Substitutions in a minibinder against a DUF3800 protein

The target was a DUF3800 domain-containing protein from Archaea.

Target sequence: MLKYLYIDESGDLGFSRGSSEVLVISALLVNDQKRLDRIIKNLRRHKHKSDLEGATELKANRSSPALRKSVIGKLNEIEDAQAFHIILVKERLRNEDLKDHKDKLYNYMRGILAYGIVIDNHDLEVRIDKSKGKQFLLDDFNRYFENHIRENSSIGRLSIYHSSSESFSGIQFADFLAWSVFQKYNWYNCEYTNLFNFENSYNIFPSREEDKTKWC

Starting minibinder sequence: SLRSQMETTSDSLFMATLFPGEGRAFIAEVTRKLADRLERDAIALGQPTAEIRDHVAYIRRGVRELE

Folding the sequences together gives this model.
Amino acid sequence: MLKYLYIDESGDLGFSRGSSEVLVISALLVNDQKRLDRIIKNLRRHKHKSDLEGATELKANRSSPALRKSVIGKLNEIEDAQAFHIILVKERLRNEDLKDHKDKLYNYMRGILAYGIVIDNHDLEVRIDKSKGKQFLLDDFNRYFENHIRENSSIGRLSIYHSSSESFSGIQFADFLAWSVFQKYNWYNCEYTNLFNFENSYNIFPSREEDKTKWC
Amino acid sequence: SLRSQMETTSDSLFMATLFPGEGRAFIAEVTRKLADRLERDAIALGQPTAEIRDHVAYIRRGVRELE
Repeated sequence: MLKYLYIDESGDLGFSRGSSEVLVISALLVNDQKRLDRIIKNLRRHKHKSDLEGATELKANRSSPALRKSVIGKLNEIEDAQAFHIILVKERLRNEDLKDHKDKLYNYMRGILAYGIVIDNHDLEVRIDKSKGKQFLLDDFNRYFENHIRENSSIGRLSIYHSSSESFSGIQFADFLAWSVFQKYNWYNCEYTNLFNFENSYNIFPSREEDKTKWC
Repeated sequence: SLRSQMETTSDSLFMATLFPGEGRAFIAEVTRKLADRLERDAIALGQPTAEIRDHVAYIRRGVRELE
């Protein structure tokens, strides 16, 4: 059996005053990628037609609240959908050496996300938003990701693609997930994460006891 | 590849040194598991070379020093 994993990020790895407080990496796991395509097609043809005319892709940050809630609501209807999130809390890192190793840190956080995903007896197709990757980092990412996900998963064929979100609906859904989680952990706005009704796993990294009560 | 696993274990051990507390402990445990898998995979592929054995011992020693 083949499963599909779609990965996107929200926030940045800057440590300056203008940078985000967190980096969020989110992954959406589904059994049926074609269902995701049908949802996007339906949103474009019916309820949100006028808002989406001419748009090449759906982006959470450029969508109305109504569209965001429609996207989340459609994900809630997918019985096998699972989401996995890692939230890197930058103030907890305060190690000057990490500033010199941002590319490794970024890829390592994706590896930790992969370590938390458990898939047994399946082939896996992974698609990551290409727009944020530098070419020389892609091979390093693939190495990190594969070695981590295979640690807790029994995966037969693993295919990793760096793809445009315009071409793959799953990456667009992952954008909405990462954006929604970013609203919670960066801005203390739980409006959208409160709507999630599918299985979610949150790894707040590095962890602290206060995490159970710190965010809304 | 086994070379890829060796590189990943080295990078994981390095990243562990950059974190304090629970972050370090988590990464150290991930690193230990990755080293154990490297050892198992080398045996399964018929390639338990001295280079790989020495590398696994080095990684395990580094993890213990973080504890």

All structures and outcomes described here were predicted by computer, and none was measured.

The first variant changed binder arginine 3 to glutamate. Arg3, near the start of the first helix, made no lasting contact with the target. The variant was predicted to bind better and became the reference. Glu3 made no lasting contact either, so contacts do not explain the gain, although a negative charge generally suits the start of a helix.

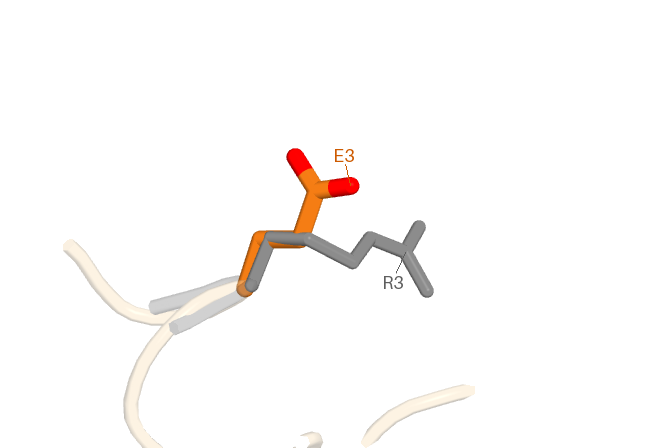
Arginine 3 to glutamate, with the old side chain gray and the new one orange; target residues, blue in these close-ups, are too distant to appear. Only one of the repeated predictions is pictured each time, with dashes for its possible hydrogen bonds; only those that persist from model to model count as bonds in the text.

The next variant changed serine 12 to isoleucine, leucine 18 to tyrosine and proline 20 to glutamine. In the binder's first helix, Ser12 hydrogen-bonded to target Tyr108 and Leu18 lay against target Leu98 and His101. Pro20, in the following loop, grazed target Arg92 and Arg94. The variant was a much poorer predicted binder. Tyr18 and Gln20 both reached target Arg94, but Ile12 could not keep the hydrogen bond, and binder Met15 lost touch with target Tyr108. Disturbed packing around that ring may have outweighed the additions.

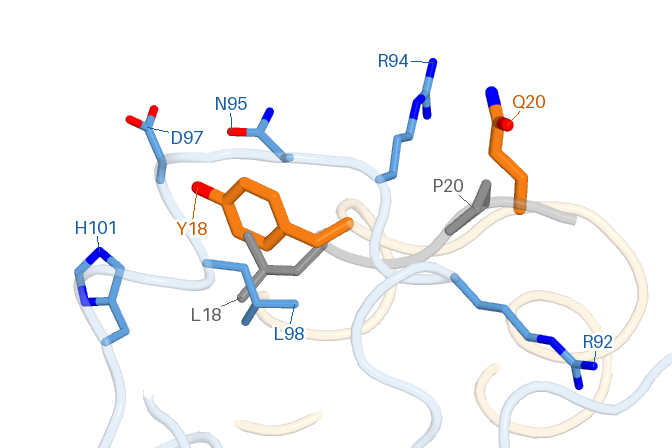
Leucine 18 to tyrosine and proline 20 to glutamine, with target Arg92, Arg94, Asn95, Asp97, Leu98 and His101.

Serine 4 to tyrosine was combined with phenylalanine 14 to histidine. Binder Ser4 touched target Arg143 and hydrogen-bonded to Asn147, while binder Phe14 rested on target His101. The pair was predicted to destabilize the complex greatly, and the binder could not be placed reliably. Added bulk at position 4 or a smaller, more polar ring at 14 could have been responsible.

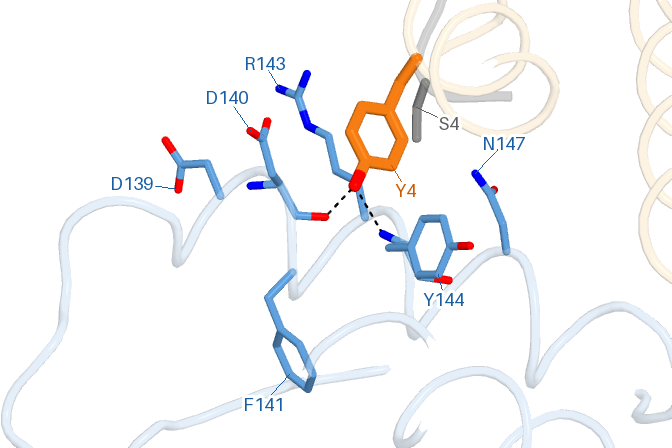
Serine 4 to tyrosine, with nearby target residues including Arg143, Tyr144 and Asn147.

Another variant changed methionine 15 to isoleucine, lysine 33 to alanine and arginine 37 to leucine. Binder Met15 lay across target Lys104, Leu105 and Tyr108. On the binder's second helix, Lys33 hydrogen-bonded to target Tyr115 and touched Glu151, and Arg37 leaned on target Arg150. This variant was expected to be a far weaker binder, with no dependable binding position. Losing both positive side chains near target Glu151 was one possible cause.

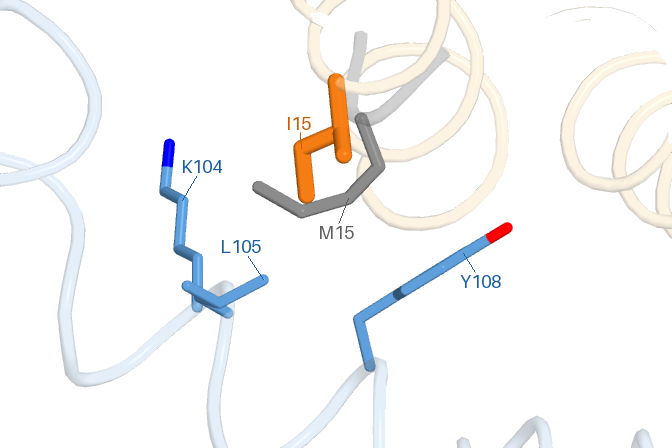
Methionine 15 to isoleucine, with target Lys104, Leu105 and Tyr108.

Glutamine 5 to asparagine, glutamate 22 to valine and leucine 34 to tyrosine came next. Binder Gln5 and Glu22 only brushed target Asn147 and Ser207, respectively, whereas binder Leu34 sat against target His148. The variant underperformed badly in silico, and its placement was uncertain. Tyrosine may have been too large for position 34, but the substitutions were not tested separately.

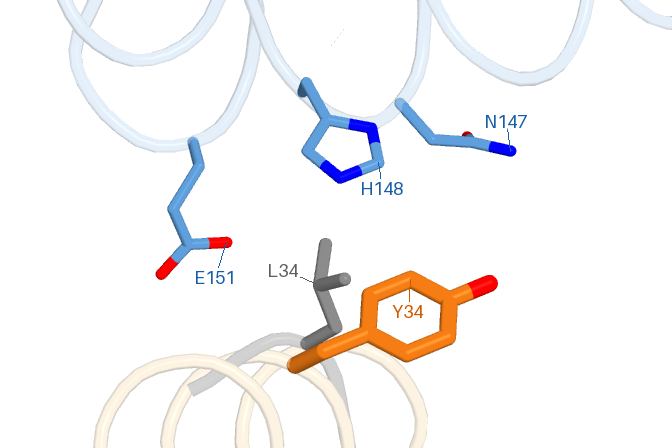
Leucine 34 to tyrosine, overlaid on the reference pose, with target Asn147, His148 and Glu151.

Leucine 18 to phenylalanine was then made alone, at the binder position touching target Leu98 and His101. It was predicted to bind worse. Phe18 kept those neighbors and added target Asp97, but binder Ser12 lost its hydrogen bond and its packing with target Tyr108. With these surrounding residues, the larger ring may have shifted the first helix.

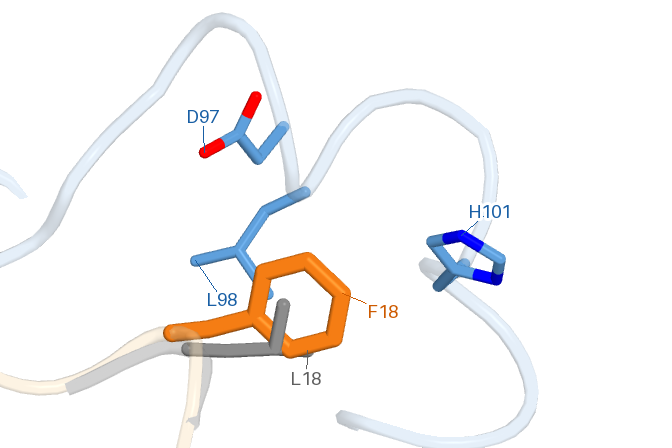
Leucine 18 to phenylalanine, with target Asp97, Leu98 and His101.

The following variant changed proline 20 to glutamate and leucine 45 to alanine. Binder Pro20 lay at the fringe of target Arg92 and Arg94, and Leu45, in the second helix, had no persistent target contact. The pair was predicted to stabilize the complex, and both substitutions entered the reference. Neither new residue made a steady contact, but binder Thr8 gained a hydrogen bond to target Arg143 and binder Phe19 reached target Leu98. A more flexible loop or a negative charge near the target's arginines might have helped, though neither substitution could be credited alone.

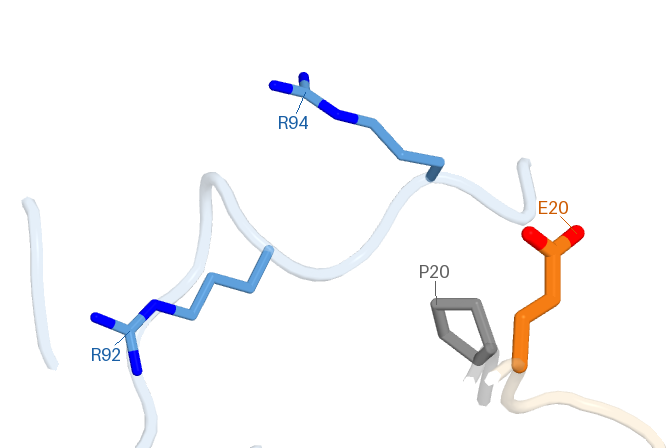
Proline 20 to glutamate, with target Arg92 and Arg94.

Lysine 33 to arginine altered the binder residue that hydrogen-bonded to target Tyr115 and touched Glu151. Predicted binding was essentially unchanged, so the reference kept lysine. Arg33 retained the bond to target Tyr115, added hydrogen bonds to Asn152 and the Glu151 backbone, and formed a salt bridge with Glu151. The richer network brought no clear benefit, perhaps because exposed polar groups give up bonds to water when they pair.

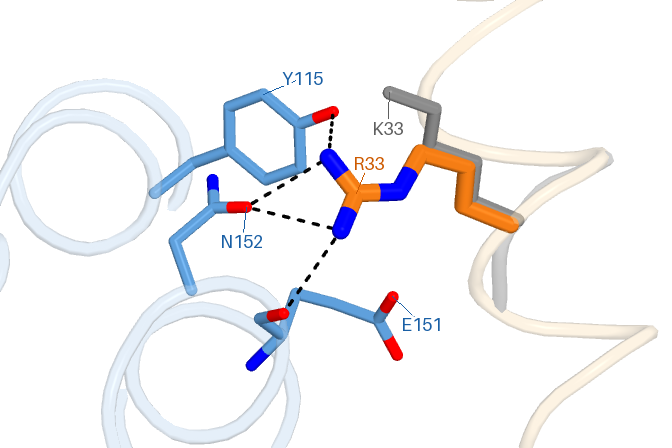
Lysine 33 to arginine, with target Tyr115, Glu151 and Asn152.

Serine 12 to isoleucine was next joined by phenylalanine 14 to serine and methionine 15 to glutamine. In the binder, Ser12 bonded to target Tyr108, Phe14 met target His101, and Met15 covered target Lys104, Leu105 and Tyr108. The variant was predicted to bind far worse, and no trustworthy arrangement emerged. Removing a hydroxyl and much nonpolar surface from one stretch of helix probably cost too much at once.

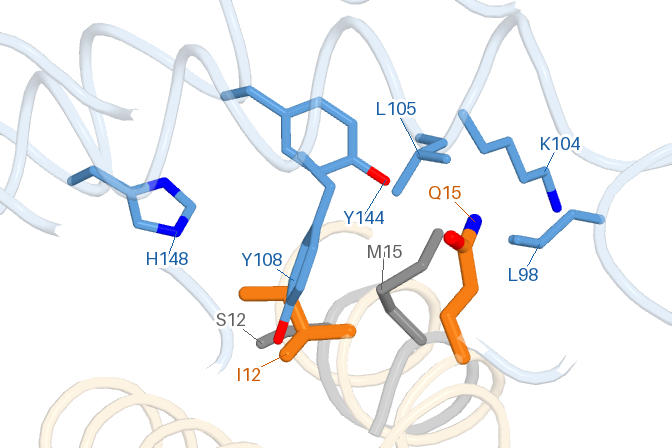
Methionine 15 to glutamine and serine 12 to isoleucine, with target residues including Lys104, Leu105, Tyr108 and Tyr144.

Isoleucine 27 to arginine changed a residue of the binder's second helix that nestled against target Tyr108 and Phe205. The result was a much poorer predicted binder. Arg27 still touched both rings, but despite some new packing elsewhere, binder Asp11 and Ser12 lost their hydrogen bonds to target Tyr144 and Tyr108, respectively. A long, charged side chain probably fitted this hydrophobic patch poorly and unsettled the neighboring helix.

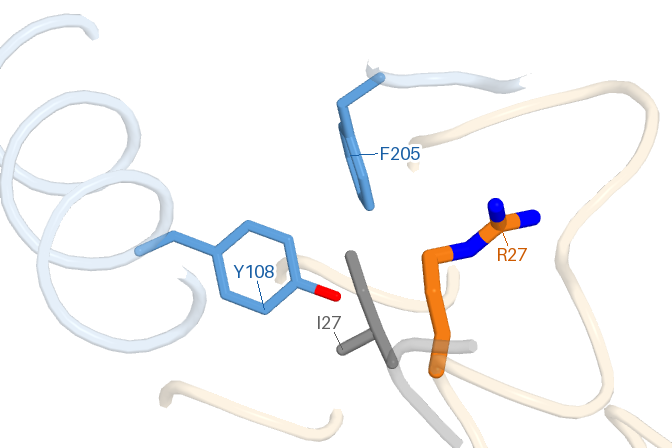
Isoleucine 27 to arginine, with target Tyr108 and Phe205.

The next variant combined methionine 15 to asparagine, leucine 18 to phenylalanine and lysine 33 to arginine. Binder Met15 had touched target Lys104, Leu105 and Tyr108. Binder Leu18 had touched target Leu98 and His101, with a backbone hydrogen bond to Asn95, and binder Lys33 had met target Tyr115 and Glu151. The combination outperformed the reference in silico and replaced it.

Asn15 touched only target Tyr108, while Phe18 now reached that ring too and formed a backbone hydrogen bond with target Arg94. Arg33 made the same network as before. Binder Asp11 gave up its bonds to target Lys104 and Tyr144 and hydrogen-bonded to Tyr108, taking over from binder Ser12. Phe18 alone had been unfavorable and Arg33 alone neutral, so context appeared to matter. The shorter residue at 15 may have made room for the ring at 18.

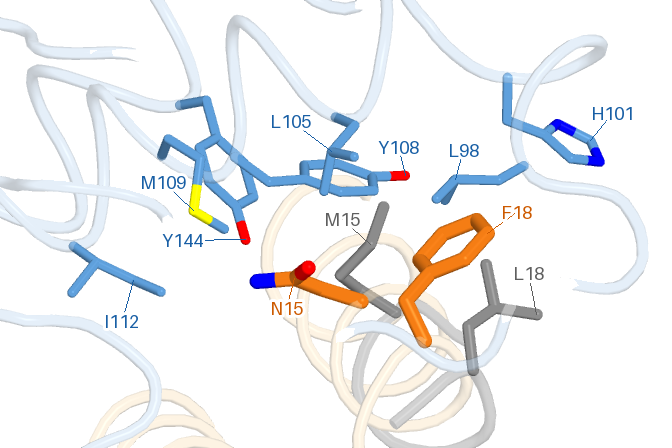
Leucine 18 to phenylalanine and methionine 15 to asparagine, with target residues including Leu98, His101, Leu105 and Tyr108.

Asparagine 15 to tyrosine then changed the binder residue whose only partner was target Tyr108. This variant was expected to be a weaker binder. Tyr15 spread over target Lys104, Leu105 and Tyr108, but binder Asp11 and Phe14 lost their hold on Tyr108, and Asp11 came near the like charge of target Asp140. A bulky residue here seemed to displace its neighbors.

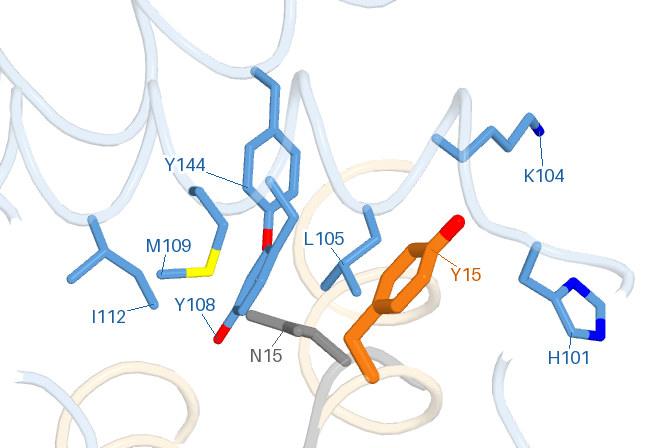
Asparagine 15 to tyrosine, with target residues including Lys104, Leu105 and Tyr108.

Aspartate 11 to asparagine was tried with glutamate 22 to valine and arginine 37 to tryptophan. Binder Asp11 hydrogen-bonded to target Tyr108, touched Tyr144 and formed a salt bridge with Arg143, while binder Glu22 skimmed target Ser207. In this reference, binder Arg37 formed a salt bridge with target Glu151, bonded to the Asn147 backbone and lay along Arg150. The variant was predicted to destabilize the complex severely, leaving the binder's position unresolved. The loss of charge pairing on both helices was a likely cause.

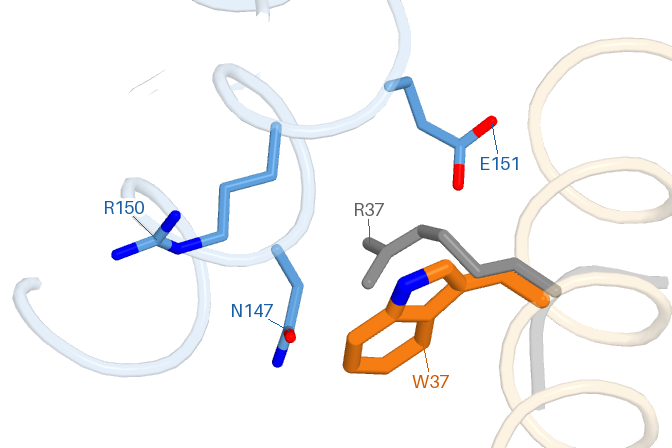
Arginine 37 to tryptophan, overlaid on the reference pose, with target Asn147, Arg150 and Glu151.

Another variant changed glutamate 7 to leucine, glutamate 20 to serine and arginine 37 to methionine. These binder residues formed salt bridges with target Arg143, Arg94 and Glu151, respectively. It was predicted to bind much worse. Leu7 and Met37 still lay against their former partners and Ser20 hardly reached target Arg94, but the salt bridges were gone, as was binder Asp11's hydrogen bond to target Tyr108. Nonpolar contact apparently could not replace charge pairing.

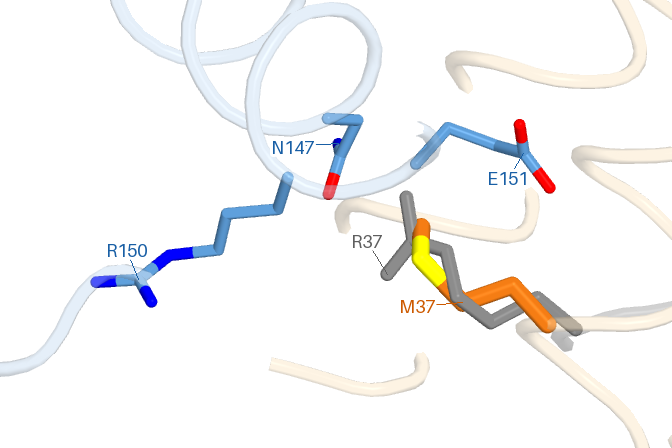
Arginine 37 to methionine, with target Asn147, Arg150 and Glu151.

Arginine 37 to leucine was then made alone, at the binder position bonded to target Glu151 and the Asn147 backbone. It underperformed by a wide margin in silico and yielded no reliable docking. Leucine can make neither bond, which suggested that the arginine's charged tip was important. Its loss could also account for the poor predictions with leucine, tryptophan or methionine here in earlier combinations.

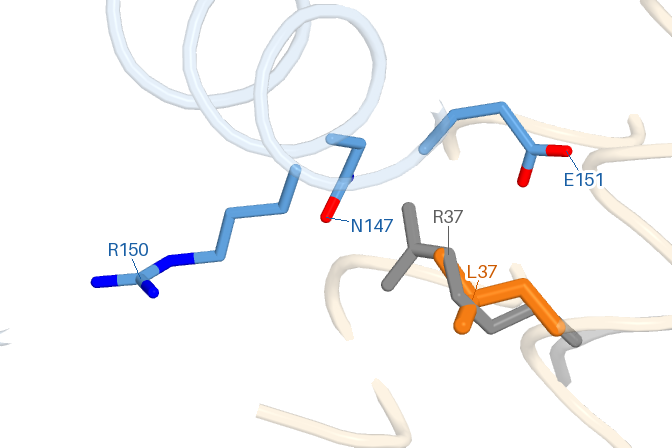
Arginine 37 to leucine, with target Asn147, Arg150 and Glu151.

Phenylalanine 19 to glutamine was paired with arginine 24 to tyrosine. Binder Phe19 projected from the loop among target Leu88, Leu93, Met109, Phe205 and Pro206, and binder Arg24 sat near the like charge of target Arg94. The variant was expected to be a much weaker binder, and its orientation was unclear. Putting a polar amide into that hydrophobic pocket was the likelier cause, although Tyr24 could not be excluded.

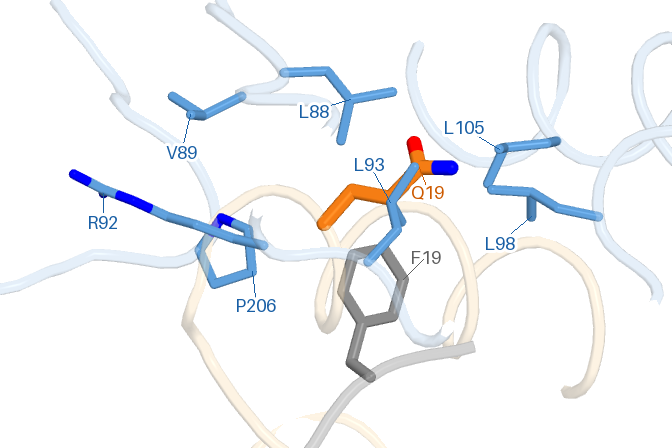
Phenylalanine 19 to glutamine, overlaid on the reference pose, with target residues including Leu88, Leu93, Leu98 and Pro206.

Threonine 8 to methionine, aspartate 11 to asparagine and glutamate 22 to leucine were made together. Binder Thr8 hydrogen-bonded to target Arg143 and Asn147, binder Asp11 bonded to target Arg143 and Tyr108, and binder Glu22 lay at the edge of target Ser207. This was a far poorer predicted binder, with no credible placement. Losing both a hydroxyl and a negative charge beside target Arg143 may have undone the first helix's polar network.

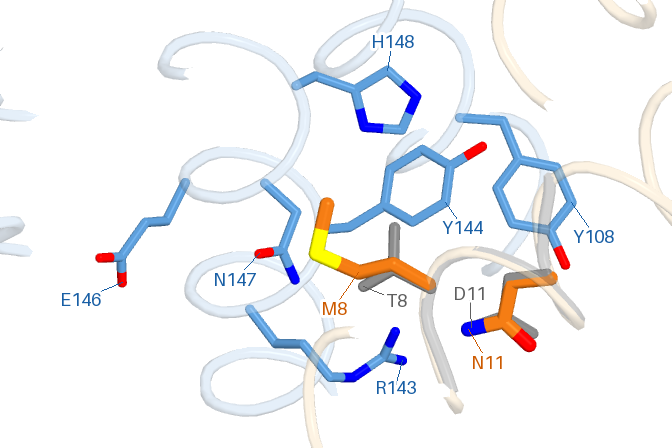
Threonine 8 to methionine and aspartate 11 to asparagine, overlaid on the reference pose, with target residues including Tyr108, Arg143, Tyr144 and Asn147.

Glutamine 5 to arginine changed a binder residue in only glancing contact with target Asn147. The substitution was predicted to destabilize the complex. Arg5 remained just as peripheral, but binder Ser4 lost its backbone hydrogen bond to target Asn147, and binder Leu34 lost contact with target Glu151 as Arg33 gained packing there. The cause was unclear, though positive charge may be unwelcome near the start of this helix.

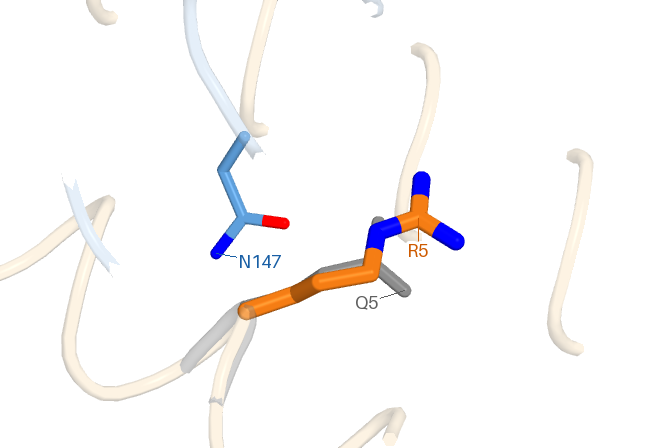
Glutamine 5 to arginine, with target Asn147.

The best design overall therefore carried Glu3, Asn15, Phe18, Glu20, Arg33 and Ala45. It was predicted to bind far better than the starting design, with a confidently modelled interface.

Final minibinder sequence: SLESQMETTSDSLFNATFFEGEGRAFIAEVTRRLADRLERDAIAAGQPTAEIRDHVAYIRRGVRELE

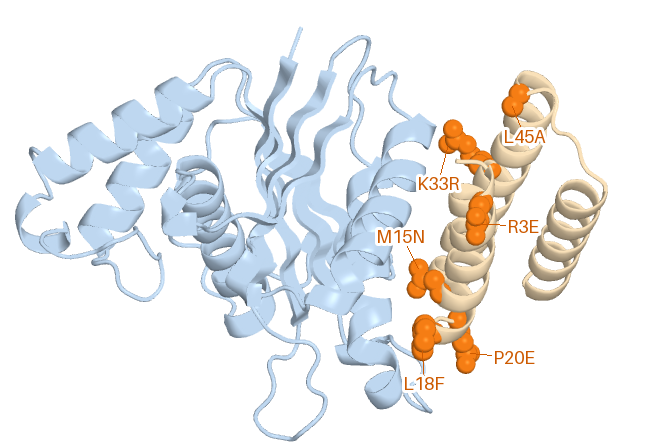
The final complex, with the target pale blue, the binder pale orange and the side chains that differ from the start as orange spheres.

For this target, the predictions favored a hydrophobic center flanked by matched charges. At the center, binder Phe19 filled the pocket around target Leu88, Leu93, Met109 and Pro206, while binder Phe26, Ile27 and Val30 covered target Ile112, Tyr115 and Phe205. Binder Phe14 and Phe18 met target His101 and Tyr108, with Phe18 favored only in the combination that included the small Asn15.

Around that center, the favored design placed small hydroxyl side chains at binder positions 4 and 8 beside target Arg143 and Asn147. It had acids at 7 and 11 facing target Arg143, and another at 20 facing Arg94. Toward target Glu151, it had arginine at 37 and a positive residue at 33, where lysine and arginine did about equally well.

The single substitutions argued most directly against arginine at binder position 27, leucine at 37, a bulky ring at 15 alongside Phe18, and arginine at 3 or 5. The combinations suggested, less certainly, avoiding a polar residue at 19 and the removal of the acids that face the target's arginines.